A nanobody against a Streptomyces DUF3151 domain-containing protein

The binder covered a mostly helical surface of a DUF3151 domain-containing protein from an unclassified Streptomyces, where an exposed loop and a leucine-rich patch lay between acidic and basic side chains.

Target sequence: MAIHQNLLGDVPPTHLPEEPEPRELLASGTPATEVAAKFPASSLPWALLADESFEAGDPVASYAYARTGYHRGLDALRRNGWKGHGPVPWEHEPNRGFLRALHALARAAQAIGETEEYERCSDFLRDSSPTAAQTLG

Starting nanobody: QVQLQESGGGLVQPGGSLRLSCAASGSDSRFSYMGWYRQAPGKQRELVAAIAYADLAAYADSVKGRFTISRDNAKNTVYLQMNSLKPEDTAVYYCTARPFGSTDNYWGQGTQVTVSS

Predicted starting complex, target first:
């Protein structure tokens, strides 16, 4: 875990709270569609649906699922002190649903030819978590 | 056609360790879920540990702190490290996996784990 020294002007990292029930349902094999319906504010099941749709060759469906998970993640970040910028560390597991949805959105945007959105999302991912950008790649 | 092959079962003394492996073959698909269930004689099959999308792991309460699940996505292989084994861990251990986009799991044939002095 990287510890940021809060010098004047430094932005502290945002750490989302744990989501134990959607996490456990996904971990134990509950289909992502069921988890997303039960916990629509959780980014992680939407990110999984985006990945599944993309692998199935449906980048438009992937885009829609990724967009949903991304915006739910933004809502959660704002409720947890995020000011529109600053680190969202991959090393903090509860942040990964948002980061995966953002990556999936960039990927789907590229696939459908929305180049400006692809570039925006890719930059946002790297700015939020260089580790996530490298890991998801 | 996904095929799952378990290995690593056997006879071990209480307090001992075993490592189970399960390799998935016959598909280029990635898996959203891989895991281990066990069934003791006269009992229902129960979850032991699973590892899913985003490497989220789940464990049965009876094995937390003693068992560790992991996977190697490049090899489509899931592992179960079983430490501090107890006689009540004696069961047939079944590997399961679910490909992306599927609602159904595939199952292995099972491997016997026996913990006995």
């Amino acid at each position: 875990m990287a510890i940021h020294q809060n010098l004047l002007g430094d932005v502290p990292p945002t750490h989302l709270p744990e989501e134990p029930e959607p996490r456990e349902l996904l971990a134990s094999g509950t289909p992502a569609t069921e988890v997303a319906a039960k916990f629509p504010a959780s980014s992680l099941p939407w990110a999984l649906l985006a990945d599944e749709s993309f692998e199935a060759g449906d980048p438009v469906a992937s885009y829609a699922y990724a967009r949903t998970g991304y915006h739910r993640g933004l809502d959660a970040l704002r409720r947890n002190g995020w000011k529109g910028h600053g680190p969202v560390p991959w090393e903090h597991e509860p942040n990964r649903g948002f980061l995966r949805a953002l990556h999936a959105l960039a990927r789907a945007a590229q696939a459908i030819g929305e180049t400006e959105e692809y570039e925006r999302c890719s930059d946002f991912l790297r700015d939020s978590s260089p580790t996530a950008a490298q890991t998801l790649g | 056609q996904v095929q799952l092959q378990e290995s690593g079962g056997g006879l071990v003394q209480p307090g001992g360790s075993l490592r189970l492996s399960c390799a998935a073959s016959g598909s280029d698909s990635r898996f959203s879920y891989m895991g281990w269930y066990r069934q003791a004689p006269g009992k229902q099959r129960e979850l032991v540990a699973a590892i899913a999308y985003a490497d989220l792991a789940a464990y049965a309460d009876s094995v937390k702190g003693r068992f560790t699940i992991s996977r190697d996505n490049a090899k489509n292989t899931v592992y179960l490290q079983m430490n501090s084994l107890k006689p009540e861990d004696t069961a047939v251990y079944y590997c399961t996996a679910r490909p992306f986009g599927s609602t159904d799991n595939y199952w292995g044939q099972g491997t016997q784990v026996t913990v006995s002095s």

All structures and outcomes were computed predictions, not assay measurements. Numbering runs sequentially along each chain, without an antibody scheme. Every change was in the binder, and each variant was made from and compared with the running best, initially the starting nanobody.

(1) The first variant was p.Arg30Gln + p.Ser32Tyr + p.Tyr33Arg + p.Leu56Ile. In CDR1, Arg30 had formed a salt bridge with target Glu55, Ser32 had grazed Leu48 and Glu52, and Tyr33 had rested on Ser28 and Gly29. CDR2 Leu56 had packed against target Arg23, Ala27 and Leu44. The modelled interface deteriorated sharply. No reliable binding arrangement emerged, and no single change could be blamed.

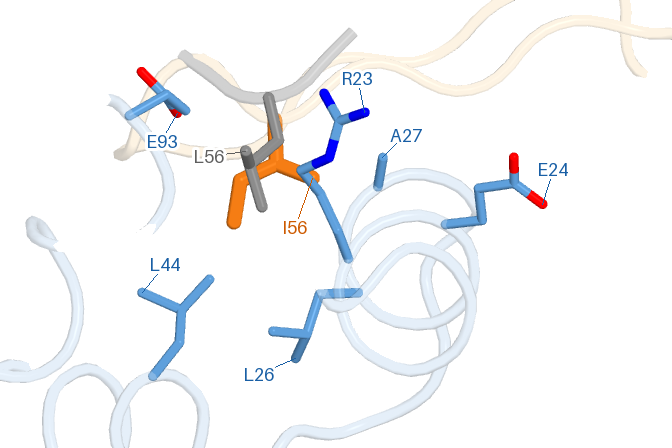
Binder p.Leu56Ile near target Arg23, Ala27 and Leu44, with the old side chain gray, the new one orange and target residues blue. These views use one predicted model apiece and draw its polar contacts as dashes; only those that persist from model to model count as bonds in the text.

(2) In p.Ser29Asp + p.Ala57Pro, CDR1 Ser29 had lightly touched target Glu55, and the backbone of CDR2 Ala57 had hydrogen-bonded to target Arg23. The pair was predicted to weaken binding greatly. The binder could not be placed with confidence. Aspartate may have repelled Glu55, or proline may have distorted the loop.

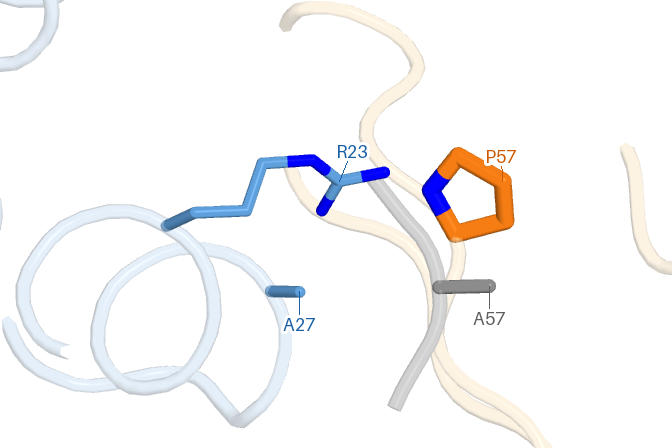
Binder p.Ala57Pro with target Arg23 and Ala27.

(3) The variant p.Ala52Gly + p.Tyr53Thr + p.Leu56Asn + p.Ala57Ser altered CDR2. Ala52 had touched target Ala27, while Tyr53 had packed against Leu44, Ala47, Leu48, Asp51 and Arg100, hydrogen-bonding to Asp51 and the Ala47 backbone. Leu56 and Ala57 had the contacts described above. A large predicted loss followed. No dependable complex was obtained, plausibly because smaller or more polar residues left the target's leucine patch poorly covered.

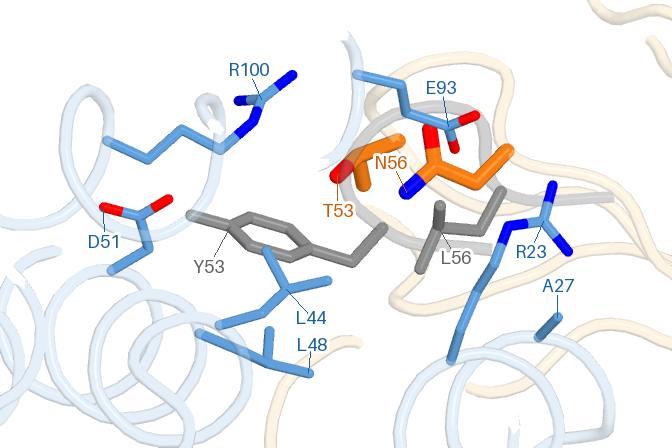
Binder p.Tyr53Thr + p.Leu56Asn, superimposed on the earlier pose, with target Arg23, Leu44, Leu48 and Asp51.

(4) Before p.Tyr33Phe + p.Gly101Leu, Tyr33 had lain on target Ser28 and Gly29, and CDR3 Gly101 had made a backbone hydrogen bond to target Glu52. The modelled interface improved, and this variant became the running best. Phe33 kept the same packing, suggesting that the hydroxyl was dispensable, while Leu101 packed against target Glu52 and Ala56. That added surface may explain the gain, although neither change was tested alone.

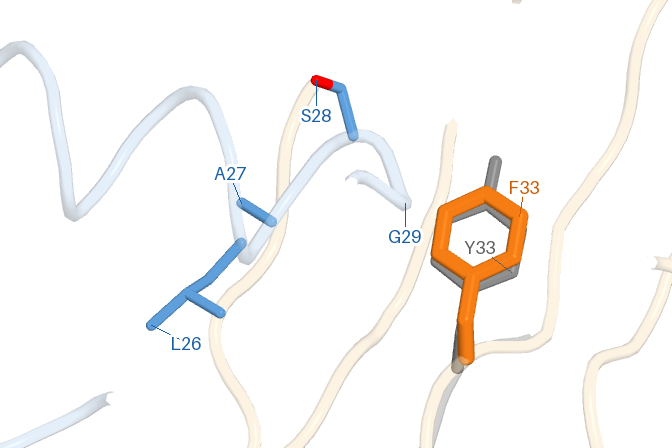
Binder p.Tyr33Phe with target Ala27, Ser28 and Gly29.

(5) The change p.Arg98Tyr replaced a CDR3 arginine that had hydrogen-bonded to the backbone of target Gly29 and packed against Gly29 and Pro31. It was predicted to be very harmful. The model gave no trustworthy placement. A rigid ring probably could not reproduce arginine's flexible reach to the loop backbone.

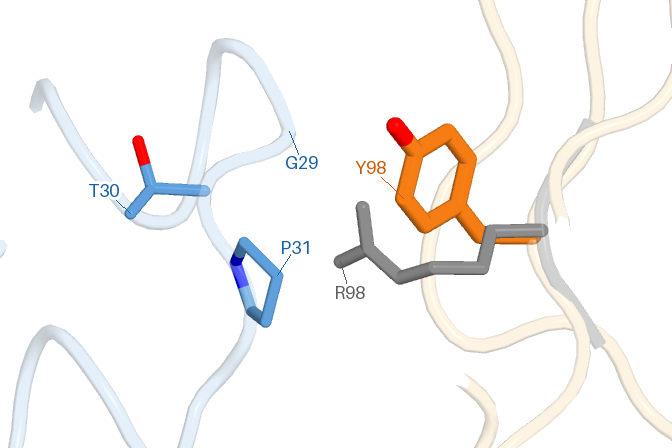
Binder p.Arg98Tyr, superimposed on the earlier pose, with target Gly29, Thr30 and Pro31.

(6) Next came p.Arg30Ser. Arg30 had engaged target Glu55 through a salt bridge and a backbone hydrogen bond, while lying near the positively charged target Arg107. The change was predicted to strengthen binding and was carried forward. Ser30 kept the backbone bond and replaced the salt bridge with a hydrogen bond, although binder Tyr53 lost its contacts with target Leu48 and Asp51. Relief of repulsion from Arg107 may have outweighed those losses.

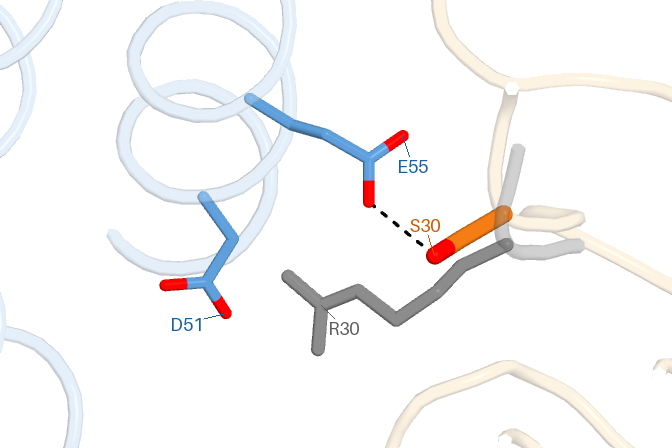
Binder p.Arg30Ser with target Asp51 and Glu55.

(7) The change p.Arg98Val removed the side chain that had bonded to the target Gly29 backbone and rested on Pro31. The result was a large predicted loss. The binder's position became uncertain, probably because valine is short and its side chain cannot donate a hydrogen bond.

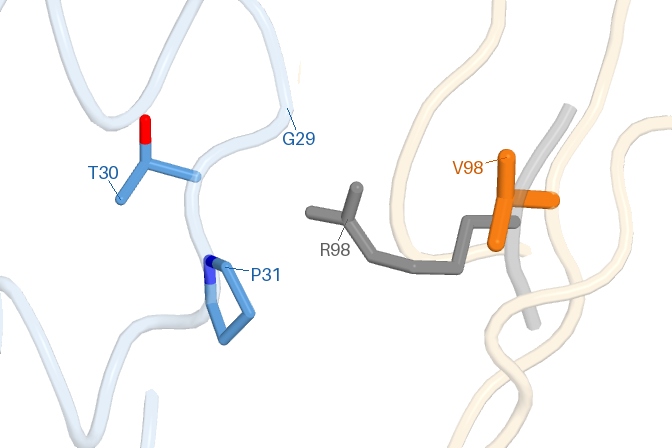
Binder p.Arg98Val with target Gly29, Thr30 and Pro31.

(8) In p.Asp28Ile + p.Ser30Arg + p.Phe33Tyr + p.Ala54Gly, CDR1 Asp28 had lacked a steady contact, Ser30 had bonded to target Glu55, and Phe33 had covered Ser28 and Gly29. CDR2 Ala54 had brushed target Leu44, Leu48 and Arg100. The modelled interface deteriorated greatly. Ile28 made no lasting contact, Tyr33 packed as before, and Gly54 grazed target Arg96 and Arg100. Arg30 formed a salt bridge with target Asp51 but again approached Arg107. That repulsion may have contributed, yet binder Ala52 and Tyr53 gained contacts, leaving the size of the loss unexplained.

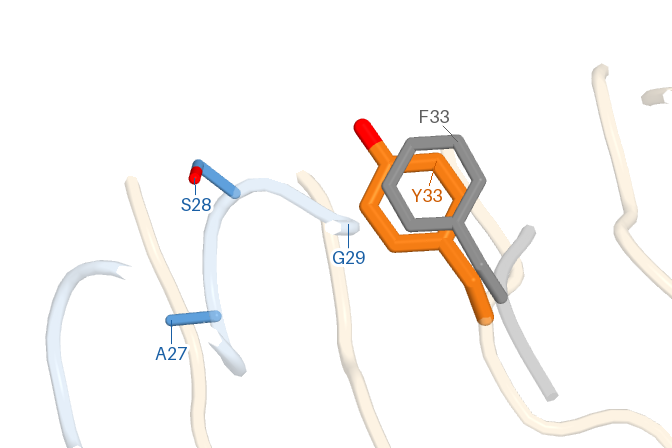
Binder p.Phe33Tyr with target Ala27, Ser28 and Gly29.

(9) The variant p.Ser29Lys + p.Ala52Met + p.Arg98Trp + p.Leu101Lys spanned all three CDRs. Ser29 had hydrogen-bonded to target Glu55, Ala52 had skimmed Leu26 and Ala27, Arg98 had held the Gly29 backbone, and Leu101 had packed and bonded against Glu52. Binding was predicted to weaken greatly. No credible complex resulted. Losing Arg98 may have been enough, given variants 5 and 7.

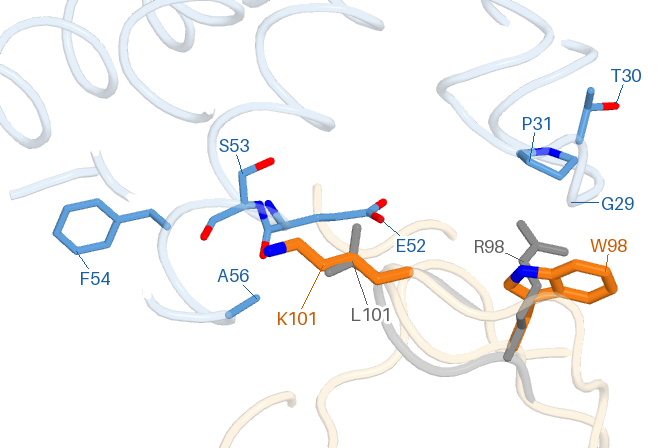
Binder p.Arg98Trp + p.Leu101Lys, superimposed on the earlier pose, with target Gly29, Pro31, Glu52 and Ala56.

(10) With p.Asp28Ser + p.Ala52Leu + p.Ala54Asp + p.Leu101Gly, the main contact at stake was that of Leu101 with target Glu52. Asp28 had no stable partner, and the alanines had only brushed the target, Ala52 at Leu26 and Ala27, and Ala54 at Leu44, Leu48 and Arg100. The combination was predicted to be severely harmful. The binding arrangement was unresolved. Placing a charge beside target leucines and removing the Leu101 side chain were both possible causes.

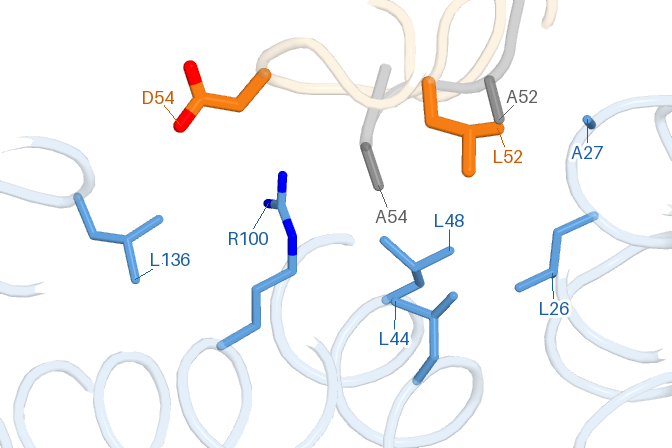
Binder p.Ala52Leu + p.Ala54Asp with target Leu26, Ala27, Leu44, Leu48 and Arg100.

(11) The change p.Ser30Gly removed a serine that had hydrogen-bonded to target Glu55. It was predicted to be harmless, with no clear gain, and the running best kept serine. Gly30 made no steady contact, while binder Tyr53 gained packing on target Asp51, and Leu56 on target Leu26. The serine's bonds therefore seemed dispensable, or were offset by this packing.

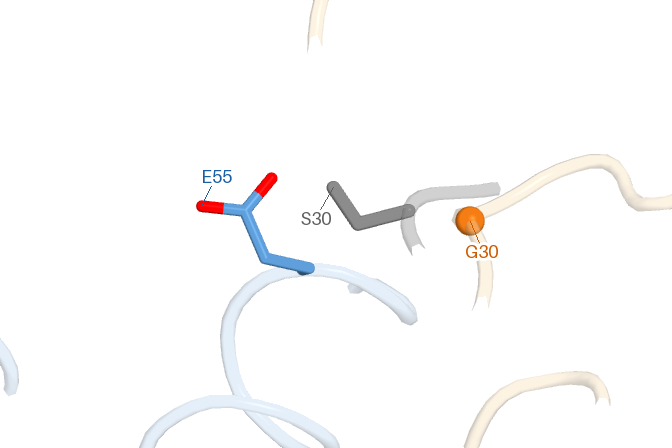
Binder p.Ser30Gly with target Glu55.

(12) In p.Arg98Ile, the outgoing arginine had again been bonded to the target Gly29 backbone and packed against Pro31. The modelled interface deteriorated severely. As with valine, no convincing placement was found, suggesting that hydrophobic bulk could not replace arginine's reach and hydrogen bonding.

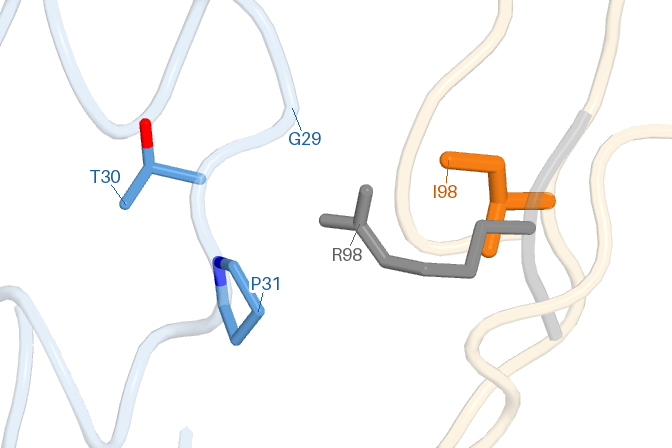
Binder p.Arg98Ile with target Gly29, Thr30 and Pro31.

(13) Before p.Ser30Arg + p.Ala52Arg + p.Ala57Leu + p.Phe100Pro, Ser30 had bonded to target Glu55, Ala52 had grazed Leu26 and Ala27, and the Ala57 backbone had bonded to Arg23. CDR3 Phe100 had packed against target Glu52 and Glu55. A large predicted gain made this variant the running best. Arg52 hydrogen-bonded to the backbones of target Leu26 and Thr30, packed against Leu48 and formed a salt bridge with Glu52. Arg30 lay against target Glu55 without the earlier approach to Arg107, Leu57 only brushed Ala27, and Pro100 kept the phenylalanine's partners. Binder Ser32 also engaged target Glu52, and framework Leu47 met target Ser28. The Arg52 network was the likeliest contributor, although this change was not isolated.

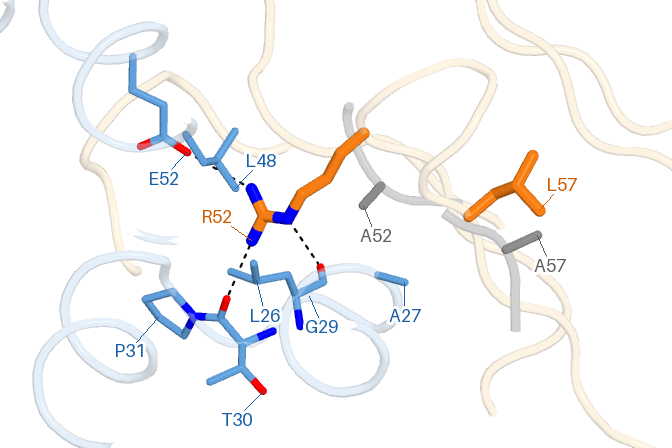
Binder p.Ala52Arg + p.Ala57Leu with target Leu26, Ala27, Thr30, Leu48 and Glu52.

(14) The variant p.Arg52Trp + p.Ala58His replaced the arginine linking target Leu26, Thr30, Leu48 and Glu52, and a CDR2 alanine packed against target Ala27 and Ser28. The pair was predicted to weaken binding. Trp52 retained the Leu26 bond and Leu48 packing but lost the Thr30 bond and the salt bridge, while His58 packed only on Ala27. Binder Phe33 lost its packing on target Ser28, and Tyr53 shifted from Leu48 towards the acidic residues, losing its hydrogen bond to Asp51. Tryptophan apparently filled only part of arginine's role, though histidine may have contributed to the loss.

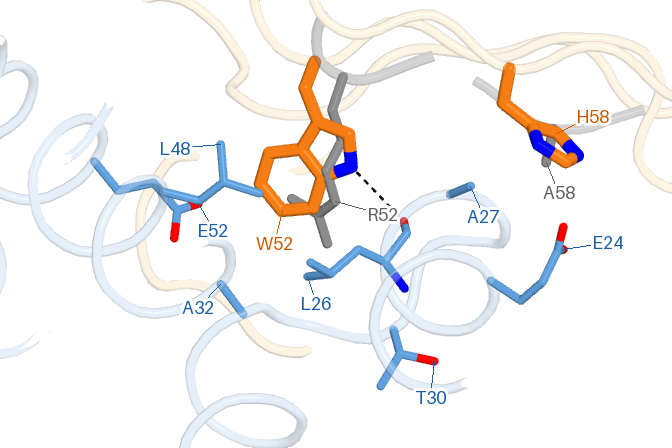
Binder p.Arg52Trp + p.Ala58His with target Leu26, Ala27, Thr30, Leu48 and Glu52.

(15) In p.Ile51Arg + p.Arg52Met, CDR2 Ile51 had just reached target Ala27, and Arg52 had held the network described above. The predicted loss was large. Arg51 still only grazed Ala27, and Met52 kept the packing on target Leu48 without the hydrogen bonds or salt bridge. Binder Leu56 lost contact with target Leu44, while Arg98 gained packing on Pro31. The missing polar bonds probably mattered, although a new charge at binder position 51 may also have disturbed the loop.

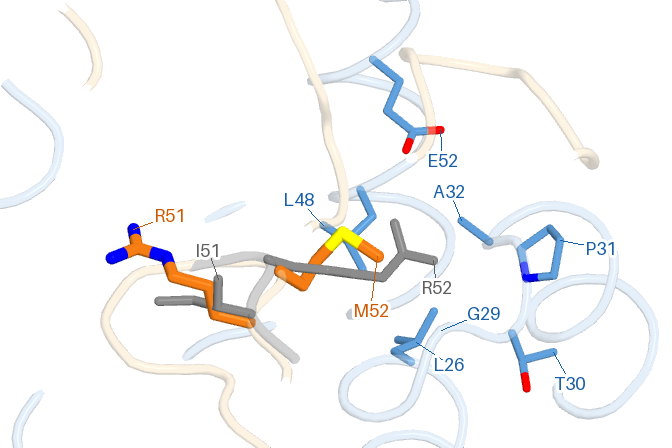
Binder p.Ile51Arg + p.Arg52Met with target Leu26, Thr30, Leu48 and Glu52.

Variant 13 was the best overall, with a confidently modelled interface and a large predicted gain over the start. It carried p.Tyr33Phe + p.Ala52Arg + p.Ala57Leu + p.Phe100Pro + p.Gly101Leu, with position 30 back at arginine.

Final sequence: QVQLQESGGGLVQPGGSLRLSCAASGSDSRFSFMGWYRQAPGKQRELVAAIRYADLLAYADSVKGRFTISRDNAKNTVYLQMNSLKPEDTAVYYCTARPPLSTDNYWGQGTQVTVSS

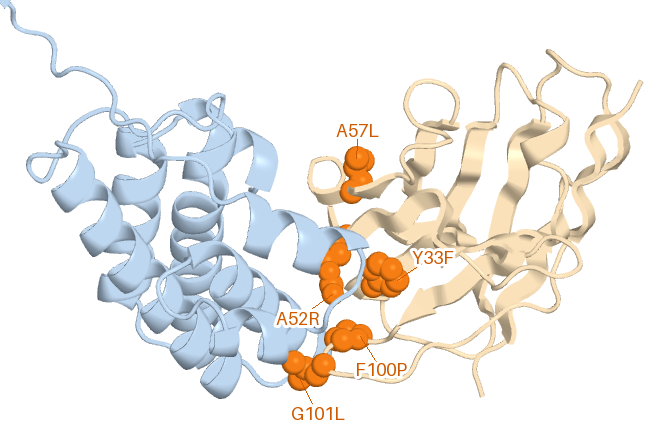
The final complex, with the target pale blue, the binder pale orange and side chains differing from the start as orange spheres.

The predictions favored long, hydrogen-bond-donating side chains directed at the backbone in and beside the target's exposed loop. Binder Arg98, bonded to target Gly29, had the firmest support, since every substitution tried there alone was very harmful in the model. Binder Arg52 joined the target Leu26 and Thr30 backbones to Glu52, although its evidence came from combined changes.

Around these arginines, the best model placed an aromatic binder Phe33 on target Ser28 and Gly29, Tyr53 on Leu48 and Asp51, and a hydrophobic Leu56 on Ala27 and Leu44. Binder Ser32, Pro100 and Leu101 covered target Glu52, and binder Asp55 formed salt bridges with target Arg96 and Arg100, although that aspartate was never varied. Binder position 30 tolerated serine, glycine or arginine, depending on context.

The predictions argued against replacing binder Arg98 or Arg52 with aromatic or aliphatic residues and, more tentatively, against stripping bulk from Tyr53 and Leu56 or bringing positive charge close to target Arg107.